# A nanobody against a helical face of an osmoprotectant transporter activator

A protein surface that mixes acids, bases and hydrophobic groups poses a chemical problem: a binder must cover the greasy parts without stranding the polar ones. The target here was the osmoprotectant transporter activator of Noviherbaspirillum sp. UKPF54, and the binder was a nanobody. All structures and outcomes were computed, with no experimental check.

Target sequence: MTMPATASNAVDAARALLKQIQENFPVFRENKPLAIGIDKQLLAQMPDVNKKTLRIALGLHTGSSRYLKSMEKAVSRFNLDGTPAGDVDDTHRTHAAETLRARFKKAAEQKKAQQEALKAERQHAEKLRQLAEKFSPRH

Starting nanobody: QVQLVESGGGLVQAGGSLRLSCAASGITLGDASMAWYRQDPGKQRALVARILTSGSTNYDDSVKGRFTISRDNAKNTVHLQMNSLKPEDTAVYYCNALDEVWYLNYWGQGTQVTVSS

Predicted complex (target, then binder):
């Protein structure tokens, strides 16, 4: 069981590219809803960027909870230069809301399970401590 | 080149069942959120069921307990099992794929479901 080296390098390259994009473009830093075709606008300004790396980078950005929160209530999309680029489709607003709800529900269930596991560990440790105290020699 | 082709619609008596299928080409369904929408005459398309890339599902309240959305990644298909059908379920049903990276919606041509009383 090992991760392919090329897959790991591709994700690392995509994270570095995304950081560069966020540093250069406010629409990314501010998590504004992105224009359809934003990849072509980025390539026009950054022609040496690998297209596969860019796809992964955009997926990391648009799949983030911060971006989804912006999309959930979005009305307009924005070009790379910040100008309006059409409207957000209701299917995208609905999808964003459903994705966030599912993530919140899963996180709450995991936190509850962790708290219950910790409580069980504390109860077990206390039982062991009580048993040790009960059988300790009295001097 | 993304194509979504629905099948399995038709005429059925109330109380009956249908299984809709959506075959995808040009896209890997595991990478997209998939949904079934319906359209009544003169109305906008409305969500019936969605299955996210995570496997989480969401249903319109009117179909909960009667309809089940599922995904078969090996065959690159999505299904809608429709049980206990009612005349008000009569509509054109559309398969929808949402590409979360490029924010593109893909739609099939639709399949008619008619439920007679």
């Amino acid at each position: 069981m090992t991760m392919p080296a090329t897959a790991s390098n591709a994700v690392d390259a995509a994270r570095a590219l995304l950081k560069q994009i966020q540093e250069n473009f406010p629409v990314f830093r501010e998590n504004k809803p992105l224009a359809i075709g934003i990849d072509k606008q980025l390539l026009a300004q950054m022609p040496d960027v690998n297209k596969k790396t860019l796809r992964i980078a955009l997926g990391l950005h648009t799949g983030s909870s911060r971006y989804l929160k912006s999309m959930e209530k979005a009305v307009s999309r924005f070009n790379l230069d910040g100008t309006p680029a059409g409207d957000v489709d209701d299917t995208h607003r609905t999808h964003a809301a459903e994705t966030l709800r599912a993530r919140f529900k899963k996180a709450a269930e995991q936190k509850k399970a962790q708290q219950e596991a910790l409580k069980a560990e504390r109860q077990h440790a206390e039982k062991l401590r009580q048993l040790a105290e009960k059988f300790s020699p009295r001097h | 080149q993304v194509q979504l082709v629905e099948s399995g619609g038709g005429l059925v008596q109330a109380g009956g069942s249908l299984r809709l299928s959506c075959a995808a080409s040009g896209i890997t369904l595991g990478d997209a959120s998939m949904a079934w929408y319906r359209q009544d005459p003169g109305k906008q398309r409305a969500l019936v069921a969605r299955i996210l890339t995570s496997g989480s599902t969401n249903y319109d309240d009117s179909v909960k307990g009667r309809f089940t959305i599922s995904r078969d990644n090996a065959k690159n298909t999505v299904h809608l099992q429709m049980n206990s059908l009612k005349p008000e379920d009569t509509a054109v049903y559309y398969c929808n794929a949402l590409d979360e990276v490029w924010y593109l919606n893909y739609w099939g041509q639709g399949t008619q479901v008619t439920v007679s009383s």

Numbering runs sequentially along each chain, without an antibody scheme, and mutations always refer to the binder. Each variant was made from the best design so far, its parent. The first parent had no reliable pose on the target.

## CDR2 and the body of CDR3

The first variant combined L to Y at position 52 in CDR2 with L to Q at 98 in CDR3, and ranked below the parent for predicted binding. Neither design docked convincingly, so contacts offered no explanation.

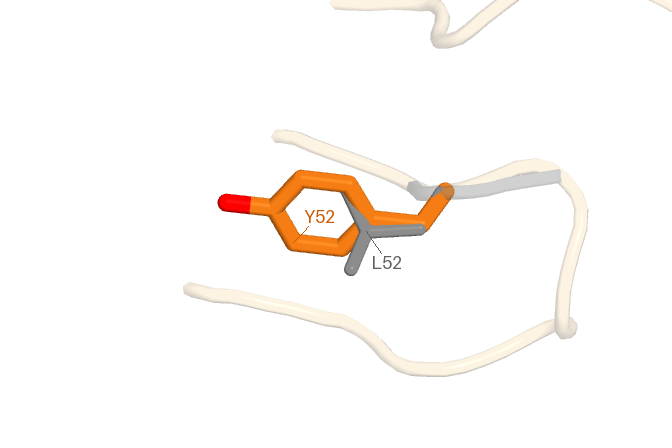
L to Y at 52, with the old binder overlaid on the new pose and no target residue near enough to draw; close-ups show old side chains gray, new ones orange and target residues blue. Dashes in these pictures mark polar contacts in a single prediction; only those that persist from model to model count as bonds in the text.

With L to F at 52 and L to K at 104, predicted affinity increased. A defined pose appeared, with F52 against the target's E98 and T99 and K104 against its I36. The flat ring and the lysine's long carbon chain plausibly both supplied packing surface. This became the parent.

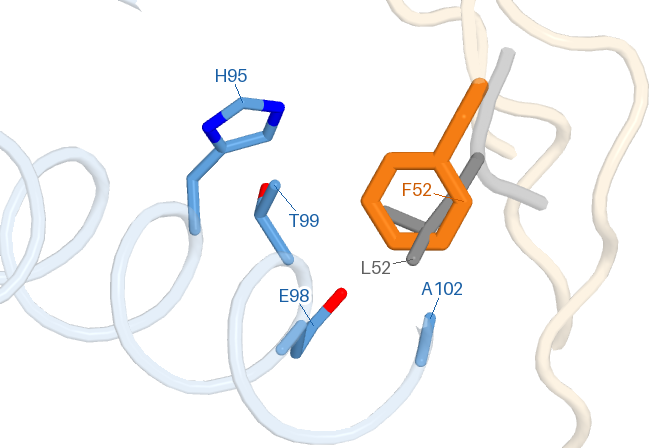
L to F at 52, beside target H95, E98, T99 and A102.

The predicted effect of F to Y at 52, L to Y at 98 and V to I at 101 was much weaker binding. The pose became uncertain. In the parent, L98 had rested on target H92 and H95, and V101 on target R55, L58 and G59. All three replacements were larger, so crowding was possible.

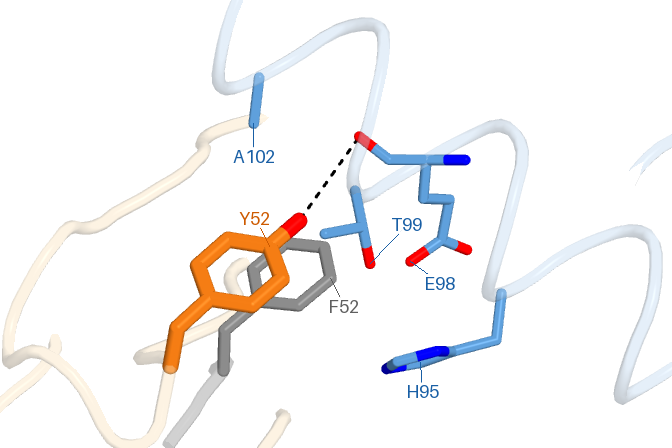
F to Y at 52, near target H95, E98, T99 and A102.

Combining S to G at 33, L to Y at 98, V to I at 101 and Y to R at 103 shifted predicted binding sharply downward. No dependable pose remained. S33 had hydrogen-bonded to target H95, while Y103 had packed on target Y67, M71 and H92, a largely aromatic and hydrophobic patch that may suit arginine poorly.

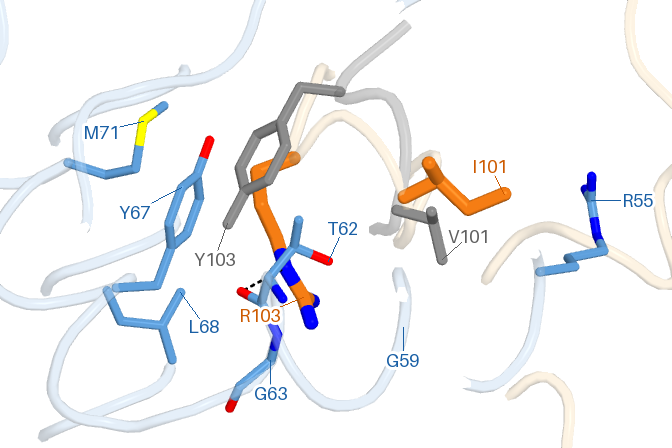
Y to R at 103 and V to I at 101, with target R55, T62, Y67 and M71.

For D to S at 99 with K to R at 104, the affinity prediction came back lower. The pose was unresolved. Serine could not replace D99's salt bridge to target R55, a plausible cost, although the change to K104, which had packed on target I36, may also have mattered.

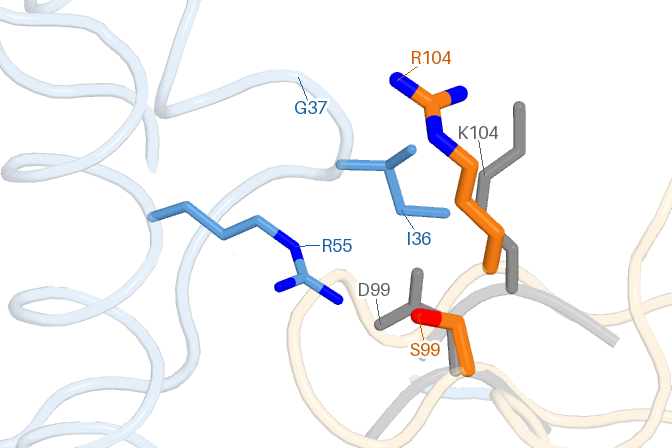
K to R at 104 and D to S at 99, with target I36, G37 and R55.

A variant with F to Q at 52, L to S at 98, V to L at 101 and Y to V at 103 ranked far below the parent for predicted binding. It had no credible pose. Two rings and a leucine that had packed along the target's H92 to T99 stretch gave way to smaller or more polar groups, probably removing useful surface.

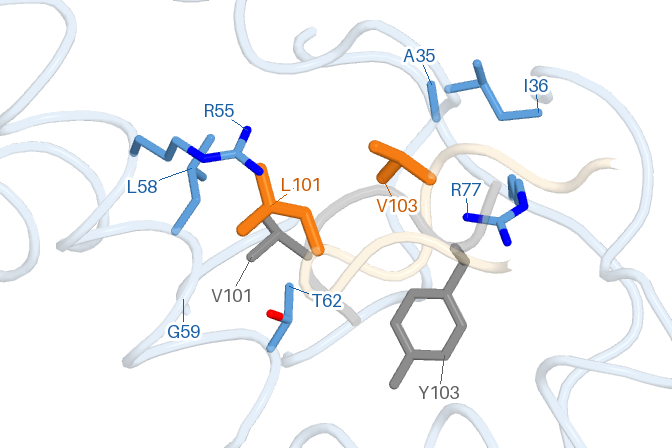
Y to V at 103 and V to L at 101, with target I36, R55, L58 and R77.

## The CDR3 flanks and position 52

With S to N at 33, L to S at 98, D to Q at 99 and N to Q at 105, predicted affinity fell steeply. The model could not place this variant reliably. The mutated residues had supplied packing on target H92 and H95, the salt bridge to target R55, and hydrogen bonds to target H95 and T91, leaving no single culprit.

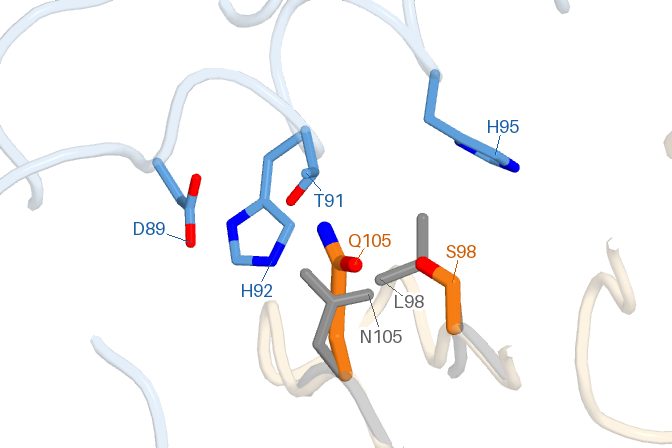
N to Q at 105 and L to S at 98, overlaid on the earlier pose near target D89, T91, H92 and H95.

The expected effect of F to A at 52 alone was far weaker binding. Removing the ring that lay on target E98 and T99 was enough to lose the defined pose. This suggested that F52 was an anchor, covering the carbon portions of those polar side chains as a methyl group could not.

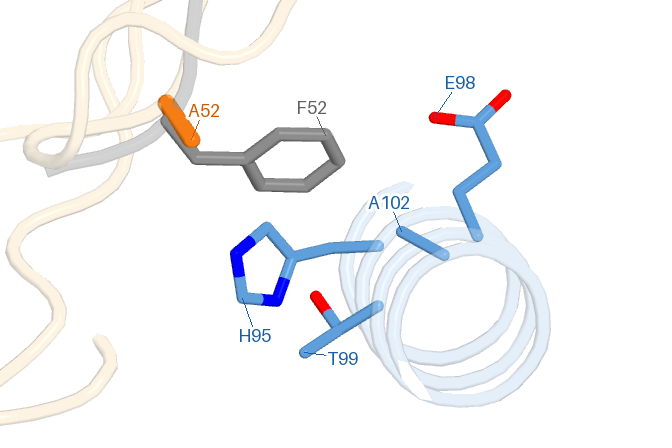
F to A at 52, beside target H95, E98, T99 and A102.

Placing L to F at 98, D to S at 99 and V to I at 101 in the parent moved predicted binding strongly downward. Docking was again uncertain. Two packing residues grew while the charge partner of target R55 disappeared, and either change could have been responsible.

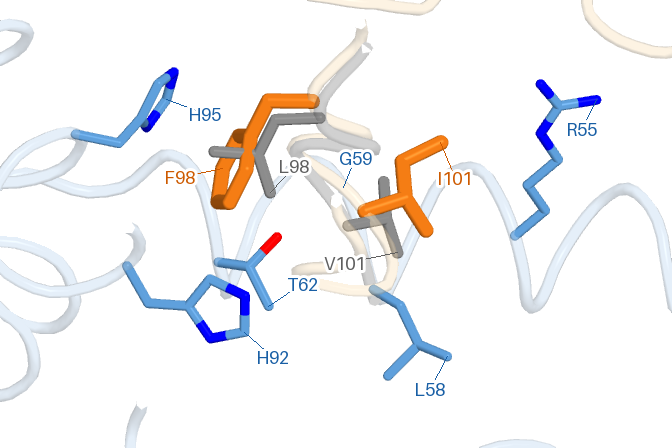
V to I at 101 and L to F at 98, with target R55, L58, H92 and H95.

For N to D at 105 alone, the affinity prediction came back higher. Aspartate kept the hydrogen bond to target T91, despite sitting near the like-charged target D89. Elsewhere, the backbones of W102 and Y103 gained hydrogen bonds to target R77, and Y103 reached target L68. Better seating of the loop may have outweighed the repulsion. D105 was carried forward.

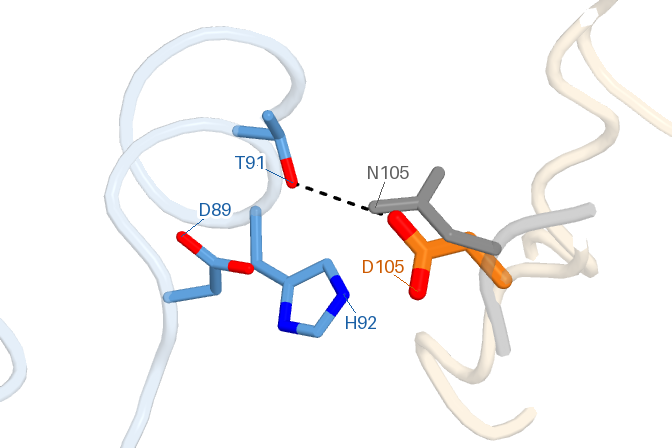
N to D at 105, near target D89, T91 and H92.

## The CDR3 tip and neighboring loops

Pairing E to N at 100 with V to Y at 101 ranked far below the parent for predicted binding. No clear pose survived. E100 had hydrogen-bonded to target H95, and V101 had sat against target G59 with its backbone bonded to target T62. Such a close approach may have left no room for tyrosine.

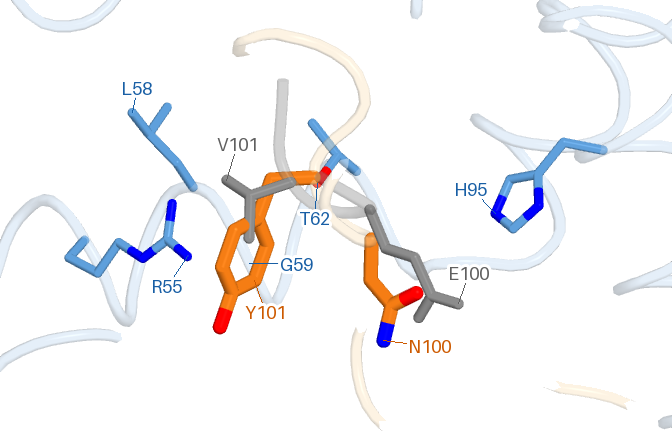
V to Y at 101 and E to N at 100, with target R55, G59, T62 and H95.

With N to D at 58, L to R at 98 and D to E at 99, predicted affinity dropped greatly. The pose was indeterminate. N58 had only grazed target E98 and R101. The likelier costs were putting a charge where L98 met target H95, and lengthening the acid paired with target R55.

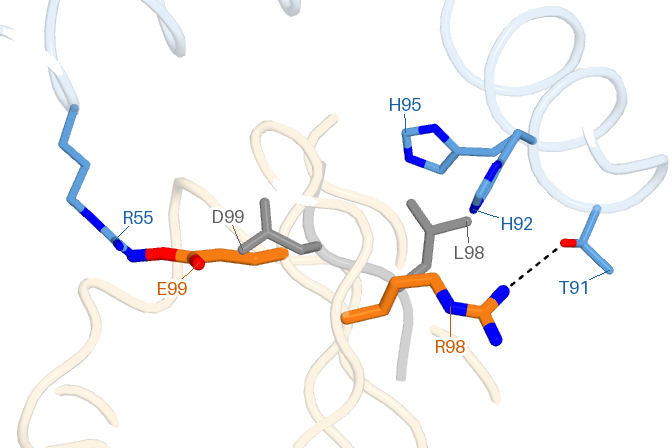
L to R at 98 and D to E at 99, with target R55, T91, H92 and H95.

The predicted effect of S to G at 33, M to V at 34, N to T at 58 and W to L at 102 was stronger binding. T58 packed on target E98, which N58 had only brushed. L102 kept the contacts with target D39 and R77 but lost target L58. G33 gave up the hydrogen bond to target H95, and position 34 still made no steady contact. R50's salt bridge to target E98 and Y103's contact with target L68 also disappeared. With so many losses, the contacts did not explain the gain. All four mutations entered the parent.

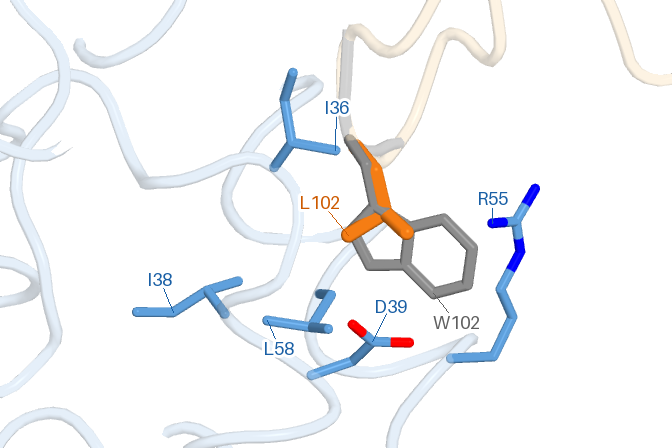
W to L at 102, with target I36, I38, D39, R55 and L58.

Introducing R to Y at 50, L to A at 98, V to L at 101 and L to I at 102 shifted predicted binding far downward. The pose became unreliable. R50 and L98 had both packed on target H95, and alanine probably covered it poorly. The reshaped side chains facing target L58 and D39 may have contributed.

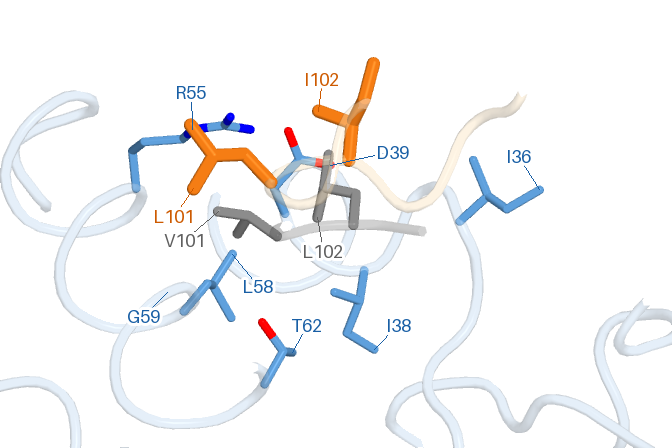
V to L at 101 and L to I at 102, overlaid on the earlier pose near target D39, R55, L58 and T62.

For F to T at 52, T to N at 58, V to I at 101 and L to F at 102, the affinity prediction came back much lower. I101 kept valine's contacts and F102 added target L58, but T52 lost steady contact with target H95, E98 and T99. N58 only skimmed target E98, and Y103 left target A96. Given the earlier alanine result, losing the ring was the leading suspect.

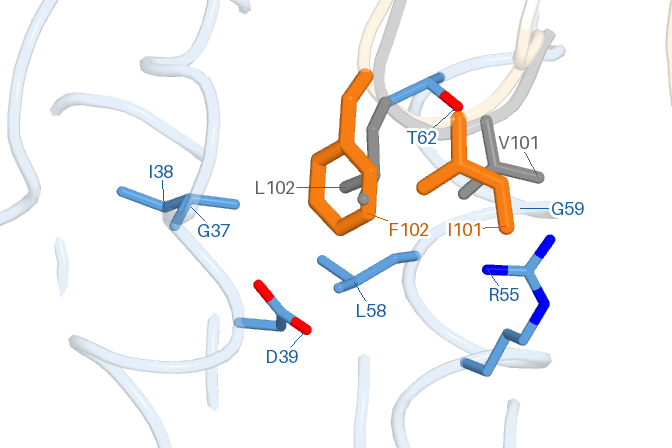
L to F at 102 and V to I at 101, with target D39, R55, L58 and T62.

## Position 103 and the CDR2 edge

A variant with R to T at 50, E to H at 100 and Y to W at 103 ranked far above the parent for predicted binding. W103 added target L68 to tyrosine's packing on target M71, H92, H95 and A96, keeping the bond to target R77 but losing those to the histidines. H100 exchanged contact with target H95 for a backbone hydrogen bond to target T62, and T50 largely withdrew from target H95. Elsewhere, S54 bonded to target E98, F52 traded target T99 for T94, and Y37 left target T91. The larger ring plausibly filled its patch better, though its share was not isolated. All three mutations were kept.

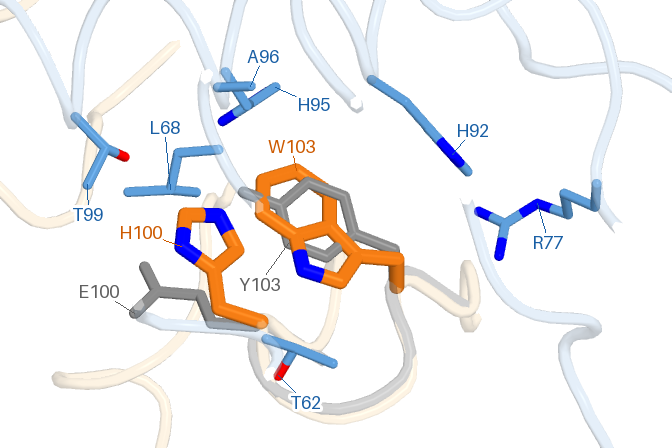
Y to W at 103 and E to H at 100, with target T62, L68, R77, H92 and H95.

With F to N at 52, S to H at 56 and W to V at 103, predicted affinity decreased sharply. N52 and H56 both hydrogen-bonded to target E98, as S56 had, but the packing of both rings was gone. The pose shifted, and V103 met target I36 and G37 instead. L102 moved from target D39 to R55, V101 left target L58, and K104 left target I36. The new polar bonds apparently could not replace the aromatic surface.

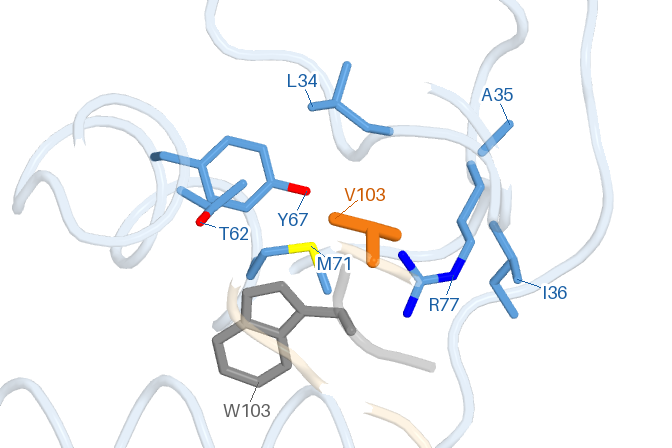
W to V at 103, with target I36, T62, Y67, M71 and R77.

## What the site asks of a binder

The best design was the parent carrying T50, H100 and W103. It had a well-defined modelled interface and far better predicted binding than the start.

Final nanobody: QVQLVESGGGLVQAGGSLRLSCAASGITLGDAGVAWYRQDPGKQRALVATIFTSGSTTYDDSVKGRFTISRDNAKNTVHLQMNSLKPEDTAVYYCNALDHVLWKDYWGQGTQVTVSS

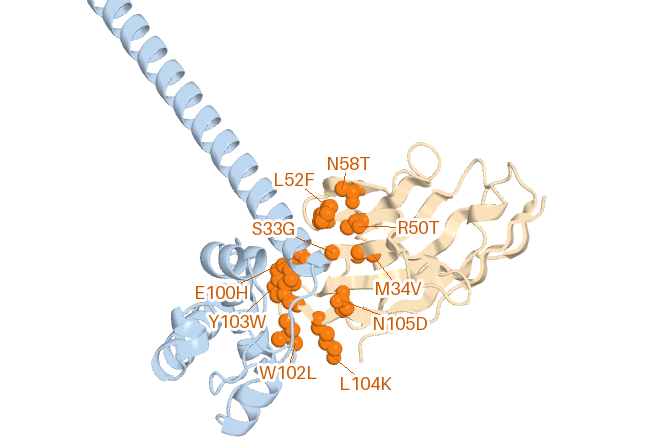
The final complex, with the target pale blue, the binder pale orange and side chains that differ from the start as orange spheres.

The predictions favored two aromatic anchors: phenylalanine at 52 against target T94, H95 and E98, and tryptophan at 103 across target L68, M71, H92, H95 and A96. Of the two, only position 52 was tested alone.

Between them, the favored pattern was leucine at 98 on the target histidines, aspartate at 99 paired with target R55, and compact valine at 101 against target L58 and G59. Every variant altering any of these three fared worse, though always with several mutations at once.

Around this core, the model favored serines at 54 and 56 bonding to target E98, CDR3 backbone bonds to target T62 and R77, and packing of L102 on target D39 and K104 on target I36. Aspartate was preferred to asparagine at 105, even beside target D89. The predictions argued most clearly against small or polar replacements for the rings, and more tentatively against extra bulk at 98 or 101 and changes to D99.